# Reading the swaps in a nanobody against an ankyrin repeat protein

The target is an ankyrin repeat domain-containing protein from Verrucomicrobiales.

Target sequence, possibly a single domain of the protein: MSSTRPEWYQFRDVLERADFSAASALLEGDSSLLHKENGIGESVLHFLAVENNQPAIEWLHTRGADLNATNKFGTPLLFEMAQLGYRDLLLWLVEHGADPKRKDAQGQRIDEYLAEFDKPEMIEFIKQHITP

Starting nanobody, numbered sequentially rather than by an antibody scheme: QVQLVESGGGLVQPGRSLRLSCAASGYSISRFPNAWYRQAPGKQRELVASIDPRGQTAYADSVKGRFTISRDNGKNTVYLQMNSLKPEDTAVYYCNVRSPRYWGQGTQVTVSS

The predicted pose of the binder on its target:
Amino acid sequence: MSSTRPEWYQFRDVLERADFSAASALLEGDSSLLHKENGIGESVLHFLAVENNQPAIEWLHTRGADLNATNKFGTPLLFEMAQLGYRDLLLWLVEHGADPKRKDAQGQRIDEYLAEFDKPEMIEFIKQHITP
Amino acid sequence: QVQLVESGGGLVQPGRSLRLSCAASGYSISRFPNAWYRQAPGKQRELVASIDPRGQTAYADSVKGRFTISRDNGKNTVYLQMNSLKPEDTAVYYCNVRSPRYWGQGTQVTVSS
Repeated sequence: MSSTRPEWYQFRDVLERADFSAASALLEGDSSLLHKENGIGESVLHFLAVENNQPAIEWLHTRGADLNATNKFGTPLLFEMAQLGYRDLLLWLVEHGADPKRKDAQGQRIDEYLAEFDKPEMIEFIKQHITP
Repeated sequence: QVQLVESGGGLVQPGRSLRLSCAASGYSISRFPNAWYRQAPGKQRELVASIDPRGQTAYADSVKGRFTISRDNGKNTVYLQMNSLKPEDTAVYYCNVRSPRYWGQGTQVTVSS
């Protein structure tokens, strides 16, 4: 399945190295790259967010990428960023339209999700800065 | 520094099983998504299986029902149980972590009669 999408990897690679001119050219040739997913249901935006690549996320946002997408398990991007401890990216996402009050596919809010990982400091951070 | 070491590959007959291990150091496997990829000669590296921090799993269609990814957090090790092996499964298998992105050295699996 994933071997049939070399253009997904090409798009990821140019964004990873901040070659936004090349990324723009690829999108002009195939606008579906903005939403195209890998084998675990991640767009290039989602993939690079997991790697804490905020410059790429900001660029993708200017091109209309969906900050509220989930992976194939129904886990919101925001929950993954919180669990990984990416505080700056987490704040940026919320400021630009990611919904901190949504529930995952198991019906859990972000604080309930984080409790599974023993992240009390991140839960408090979210309470103070995101969902007071 | 993150280090991933694969083991458990080998030559087996079709229909047999192998279990691959990926021992991690410098990194906790429970915090990050982990994956197995494979690359057959002359082909692109392809995603085979993944496991997220919650323990949820995803599989390529070609291995679904035959392969199982799992982990042992106490041993900091990710596994790929490969059952009902076929010649088409012949490849170098790599484990992978994504924050930061690291690859193991690979372990060869050859399925041949």

Every structure and binding outcome here comes from computation, not from experiment.

## 1. P33K/A58G/S99G

What happens when the binder takes P33K in CDR1, A58G in CDR2 and S99G in CDR3?

Result: The variant is predicted to bind far more weakly, so the starting design remains the baseline. In that design, P33 rests on target V50, A58 lies against target I40 and F73, and S99 hydrogen-bonds to target Y86. The variant has no reliable pose. A charge beside a nonpolar patch or added flexibility could be costly, but no single swap can be blamed.

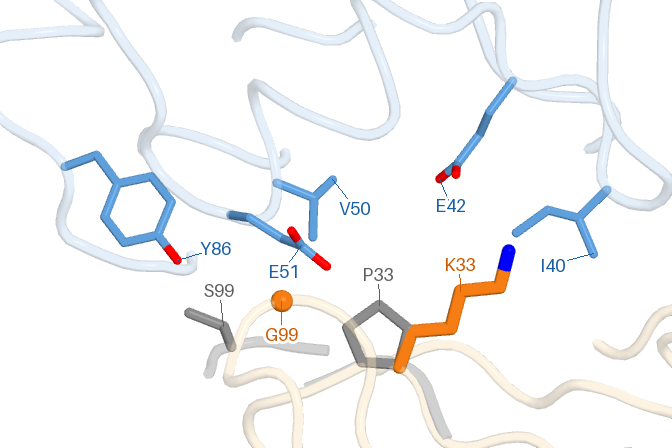
P33K and S99G overlaid on the baseline pose near target I40, V50 and Y86, with old side chains gray, new ones orange and target residues blue. Each close-up shows one of several predicted models, with close polar atoms joined by dashes; a bond that most other predictions lack is treated as absent in the text.

## 2. R98P/S99R/R101Y

How does the binder fare with R98P/S99R/R101Y in CDR3?

Result: These swaps are expected to hurt badly and are dropped. Baseline R98 forms a salt bridge with target E42, hydrogen-bonds to the backbone of target F47 and touches target V50. Binder R101 pairs with target E16 and E51. The variant cannot be placed with confidence, plausibly because an arginine at 99 cannot replace those that faced this acidic patch.

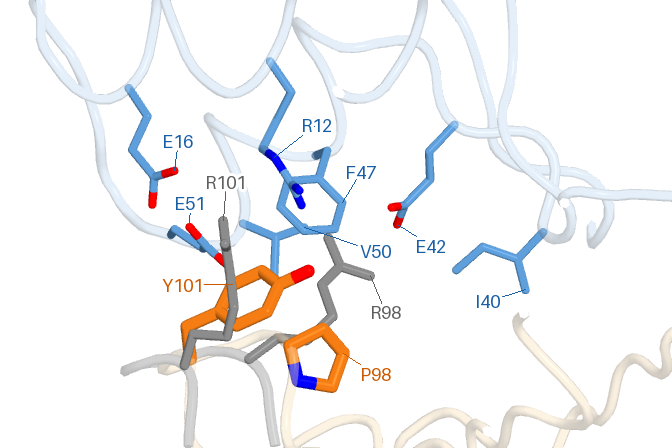
R101Y and R98P overlaid on the baseline pose near target E16, E42, F47 and E51.

## 3. D52E

What does D52E, a slightly longer acid in the binder's CDR2, do?

Result: It is predicted to be harmful, and the baseline keeps D52. Either acid touches target F73. Glutamate adds a hydrogen bond to target N71 but brings its negative charge close to target E42 and E80, and binder R98 and R101 lose some contacts. Repulsion probably outweighs the new bond.

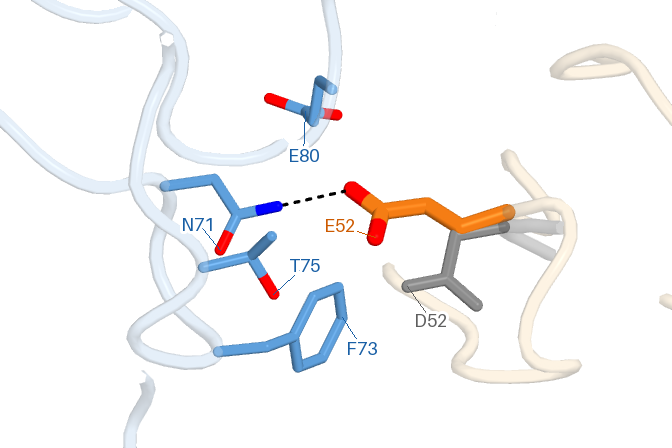
D52E beside target N71, F73 and E80.

## 4. A58L

What follows from A58L, which enlarges a nonpolar side chain in CDR2?

Result: The variant is predicted to bind more tightly and becomes the baseline. Alanine touched target I40 and F73, whereas leucine lies against target K72 and F73. The pose shifts, bringing binder R31, F32 and P33 against target L84, V50 and I40, respectively. Binder S99 loses its bond to target Y86, and R101 no longer presses against target E51. Better nonpolar packing seems to repay those losses.

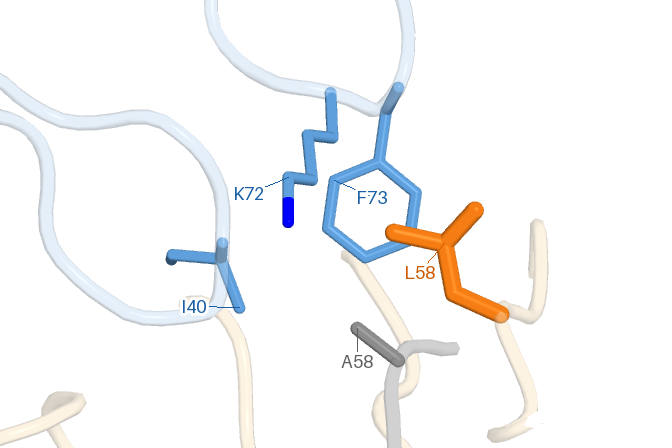
A58L beside target I40, K72 and F73.

## 5. P53D/R98K

How do P53D in CDR2 and R98K in CDR3 work together?

Result: The pair is predicted to be very harmful and is set aside. In the shifted baseline, P53 sits against target F117, while R98 touches target V50 and forms a salt bridge with target E51. No dependable pose emerges for the variant. Aspartate may suit an aromatic neighbor poorly, and lysine lacks arginine's reach, but their effects cannot be separated.

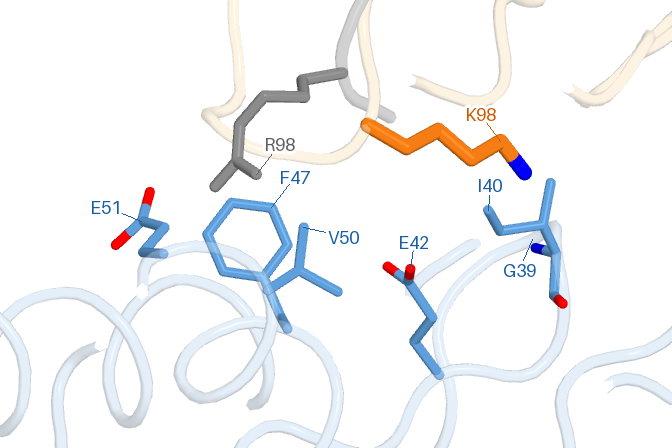
R98K overlaid on the baseline pose near target E42, V50 and E51.

## 6. R98Y/S99A

What is the effect of R98Y/S99A in CDR3?

Result: The variant is predicted to bind much more weakly, and the baseline stands. Binder S99 only grazes target N38 and F47, whereas R98 has a salt bridge to target E51 that tyrosine cannot reproduce. That makes R98Y the likelier cause, although the swaps come together and the new pose is too uncertain to read.

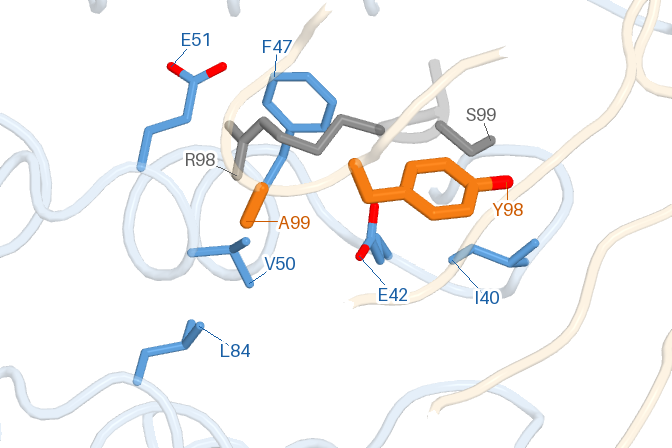
R98Y and S99A near target F47, V50 and E51.

## 7. R98N

What does the single CDR3 swap R98N do?

Result: It is expected to hurt severely, so R98 stays. Asparagine is short and neutral, an unlikely substitute for a side chain that lies along target V50 and pairs with target E51. There is no trustworthy pose to confirm that explanation, but this variant does isolate position 98 as important.

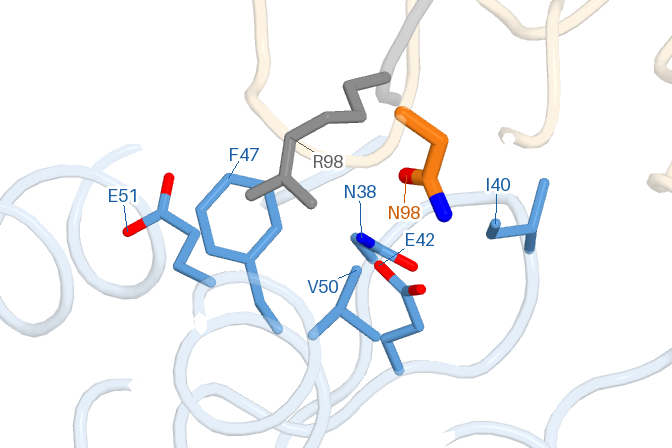
R98N overlaid on the baseline pose near target F47, V50 and E51.

## 8. R31L/F32Y/Q56L

How does the binder respond to R31L and F32Y in CDR1, with Q56L in CDR2?

Result: The set is predicted to be helpful, and all three swaps enter the baseline. L56 keeps the contact with target F73 and trades glutamine's hydrogen bond to target Q106 for packing against it. Binder R54 also loses its bond to Q106. Y32 touches target V50 and L84 just as phenylalanine did. L31 only brushes target Q83 and L84, where R31 made a backbone hydrogen bond and a closer contact, respectively. Leucine's fit beside target F73 may explain the gain, but that swap is not tested alone.

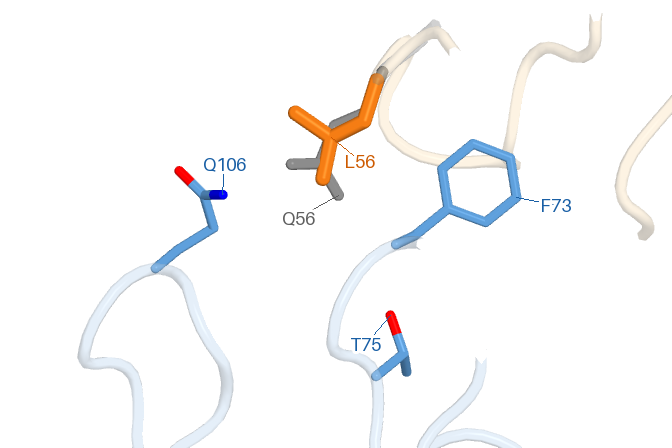
Q56L beside target F73, T75 and Q106.

## 9. P100E

What happens when P100E puts an acid into CDR3?

Result: This swap is expected to help and is carried forward. Proline rested on target W8, Y9 and R12. Glutamate hydrogen-bonds to target T4, Y9 and the backbone of G39, lies against target N38, and uses its own backbone to bond to target R12. Binder S99 gains a bond to target E42, while R98 leaves target V50. The new polar network is the likely benefit, as proline's ring offers no hydrogen-bonding group.

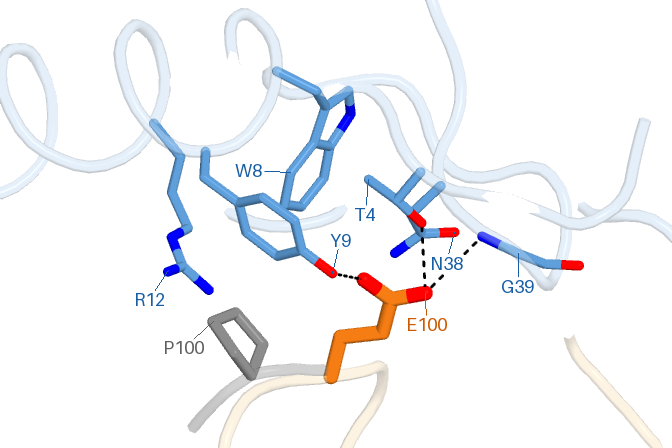
P100E among target T4, Y9, R12, N38 and G39.

## 10. Y32F

Does Y32F, which restores the original CDR1 residue, make a difference?

Result: The swap is predicted to be harmless but no improvement, and the baseline keeps Y32. Either ring covers target V50 and L84, and a new bond from binder R54 to target T75 brings no evident gain. The hydroxyl appears dispensable, which suggests that variant 8 owes more to its other swaps.

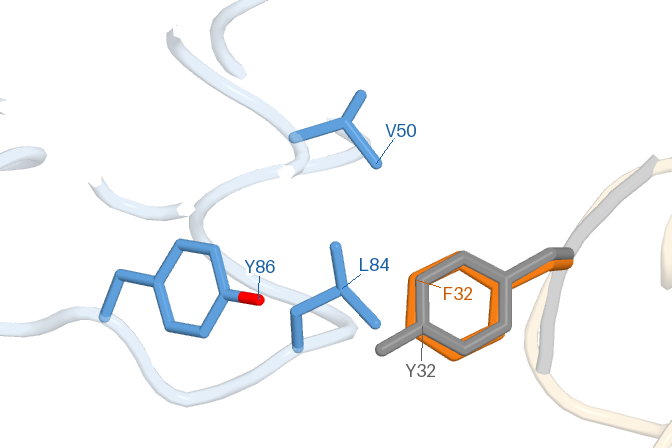
Y32F beside target V50, L84 and Y86.

## 11. L58I/S99G

What comes of pairing L58I in CDR2 with S99G in CDR3?

Result: The variant is predicted to bind more tightly and takes over as the baseline. I58 keeps leucine's contacts with target K72 and F73. G99 gives up serine's bond to target E42 and makes a backbone hydrogen bond to target N38. Elsewhere, binder P33 meets target F73 and framework E46 meets target S2. Either swap could be improving the fit. S99G was also part of variant 1, so a losing combination need not rule out each of its members.

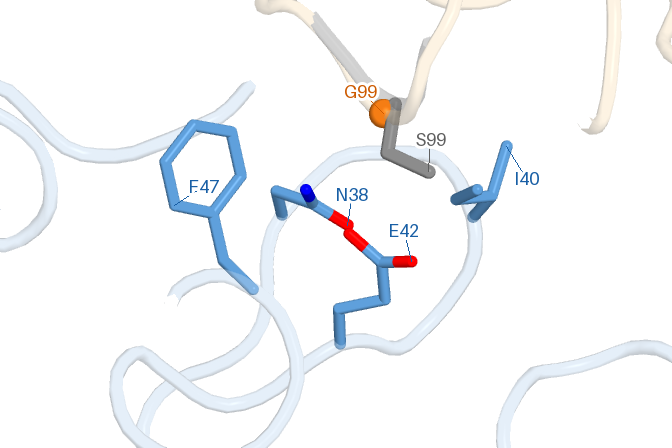
S99G near target N38, E42 and F47.

## 12. R54K/G99D

How do R54K in CDR2 and G99D in CDR3 affect the design?

Result: Together they are predicted to be very harmful, and neither is kept. K54 preserves arginine's salt bridge to target D104, its bond to Q108 and its contacts with Y113 and F117, but no longer touches target E116. D99 lies against target F47 and loses the backbone bond to N38. Binder R101 comes near the like charge of target R12, while framework Q44 gains a bond to target S3. A disturbed CDR3, the smaller reach of lysine, or both could be responsible.

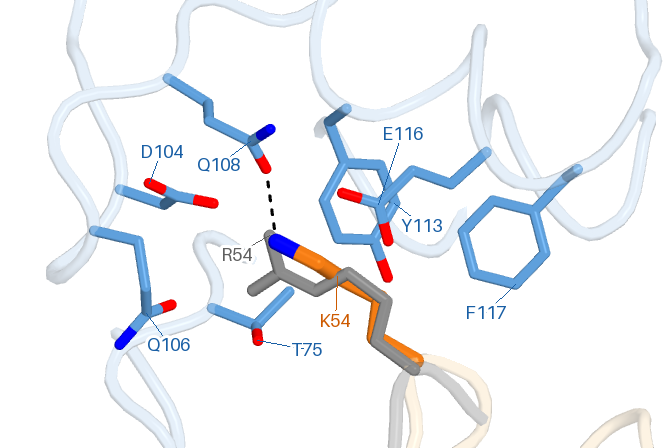
R54K among target D104, Q108, Y113, E116 and F117.

## 13. L31D

What does L31D do by exchanging a nonpolar CDR1 side chain for an acid?

Result: The variant is predicted to bind about as tightly as the baseline, which retains L31. By now L31 has a backbone hydrogen bond to target Q83, and aspartate makes the same one. A contact made through the main chain would explain why such different side chains are tolerated.

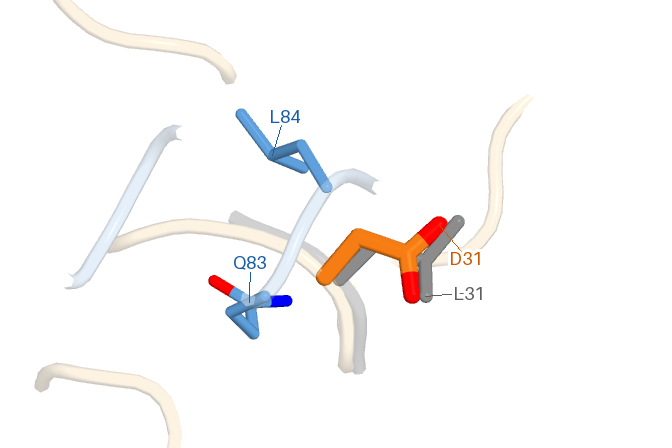
L31D beside target Q83 and L84.

## 14. D52I/R98K

What is the outcome of D52I in CDR2 combined with R98K in CDR3?

Result: The combination is expected to hurt greatly and is discarded. I52 touches target F73 as aspartate did, and K98 keeps the salt bridge to target E51 while adding contact with V50. Binder P33 leaves target F73, framework L47 meets target I40, and R54 trades packing for a salt bridge at target E116. These modest changes do not explain so large a drop.

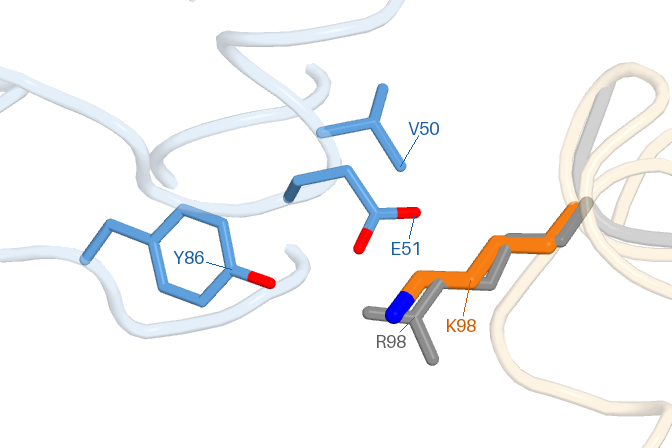
R98K beside target V50, E51 and Y86.

## 15. R101E

What happens when R101E reverses a charge in CDR3?

Result: The variant is predicted to bind far more weakly, so R101 remains. Arginine forms salt bridges with target E16 and E51. Glutamate still touches target F47 but sets a negative charge beside those same acids, which very likely turns attraction into repulsion. Binder P33, R45 and E46 also lose contacts with target F73, S3 and S2, respectively.

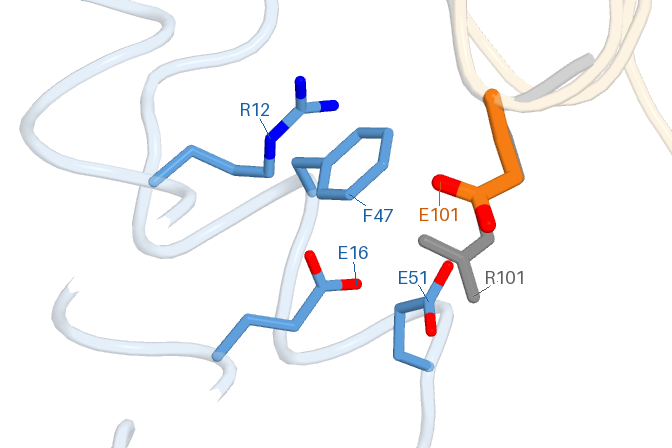
R101E among target R12, E16, F47 and E51.

## 16. R98Y/E100I

How does CDR3 respond to R98Y/E100I?

Result: These swaps are predicted to be highly harmful, leaving the baseline unchanged. Tyrosine removes the charge that pairs with target E51, and isoleucine cannot make glutamate's side-chain bonds to target T4, Y9 and G39. Either loss could matter, though the variant yields no credible pose to inspect.

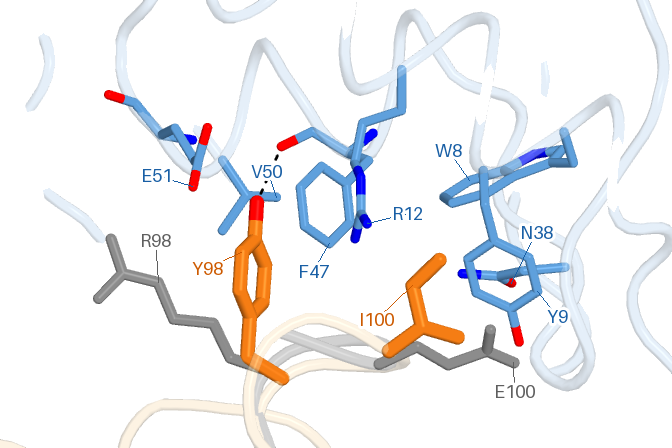
E100I and R98Y near target Y9, R12, N38 and E51.

## 17. P33I/L56R/G99A

What do P33I in CDR1, L56R in CDR2 and G99A in CDR3 do together?

Result: The variant is predicted to bind more weakly and is not adopted. I33 keeps proline's contacts with target I40 and F73. R56 still touches target F73 and Q106, adding hydrogen bonds to T75 and Q106 and a salt bridge to D104. A99 retains the backbone bond to target N38 and meets I40 and F47, while binder R54 gains a salt bridge to target E116.

However, binder R101 approaches target R12, and framework R45, E46 and L47 lose contacts with target S2 and S3. Those costs may outweigh the local gains, a reminder that added contacts do not guarantee a better prediction.

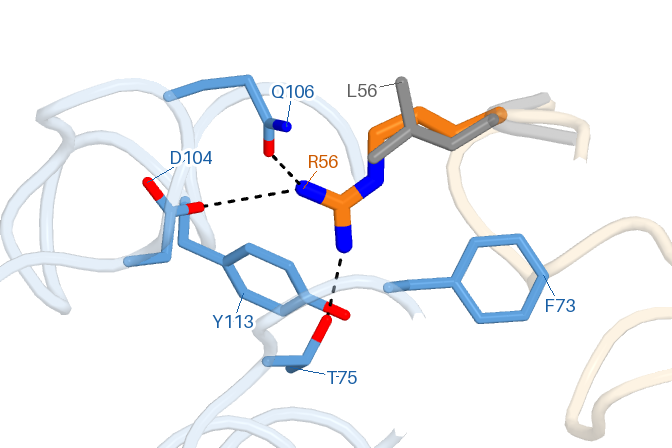
L56R among target F73, T75, D104 and Q106.

## What the target asks of a binder

The best design is variant 11, which carries R31L/F32Y/Q56L/A58I/S99G/P100E relative to the start. It is predicted to bind far more tightly than the starting nanobody, and its interface is modelled with confidence.

Final sequence: QVQLVESGGGLVQPGRSLRLSCAASGYSISLYPNAWYRQAPGKQRELVASIDPRGLTIYADSVKGRFTISRDNGKNTVYLQMNSLKPEDTAVYYCNVRGERYWGQGTQVTVSS

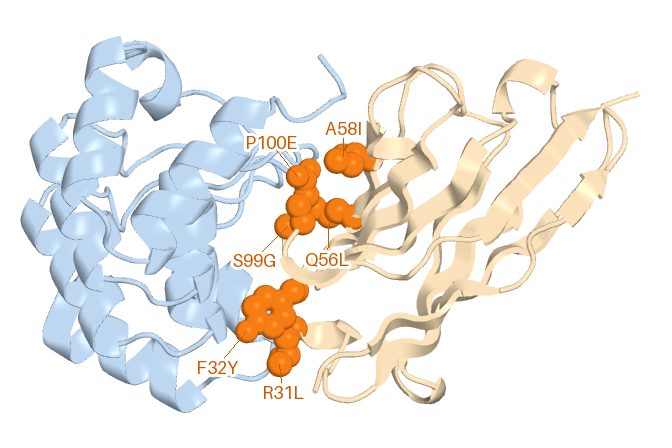
The final complex, with the target pale blue, the binder pale orange and the side chains that differ from the start as orange spheres.

In CDR3, the predictions favor arginine at 98 facing target E51, arginine at 101 facing target E16 and E51, and glutamate at 100 bonding to target T4, Y9 and G39. Single swaps support each of these choices. Glycine at 99 fits beside target N38, though its gain is shared with L58I.

Around target F73, they favor branched nonpolar side chains at binder 58 and, less certainly, 56, with P33 and the short D52 alongside. Binder P53 rests on target F117, and R54 reaches target D104, Q108 and Y113, although neither is varied alone. In CDR1, either phenylalanine or tyrosine at 32 covers target V50 and L84, while 31 works through its backbone and accepts leucine or aspartate. Framework residues 45 to 47 hold target S2 and S3, and framework Y37 touches target G39.

The predictions argue against replacing binder R98, putting an acid at 101 or lengthening the acid at 52 toward target E42 and E80. Even lysine in place of arginine at 54 or 98 deserves caution, since it appears only in combinations predicted to bind far more weakly.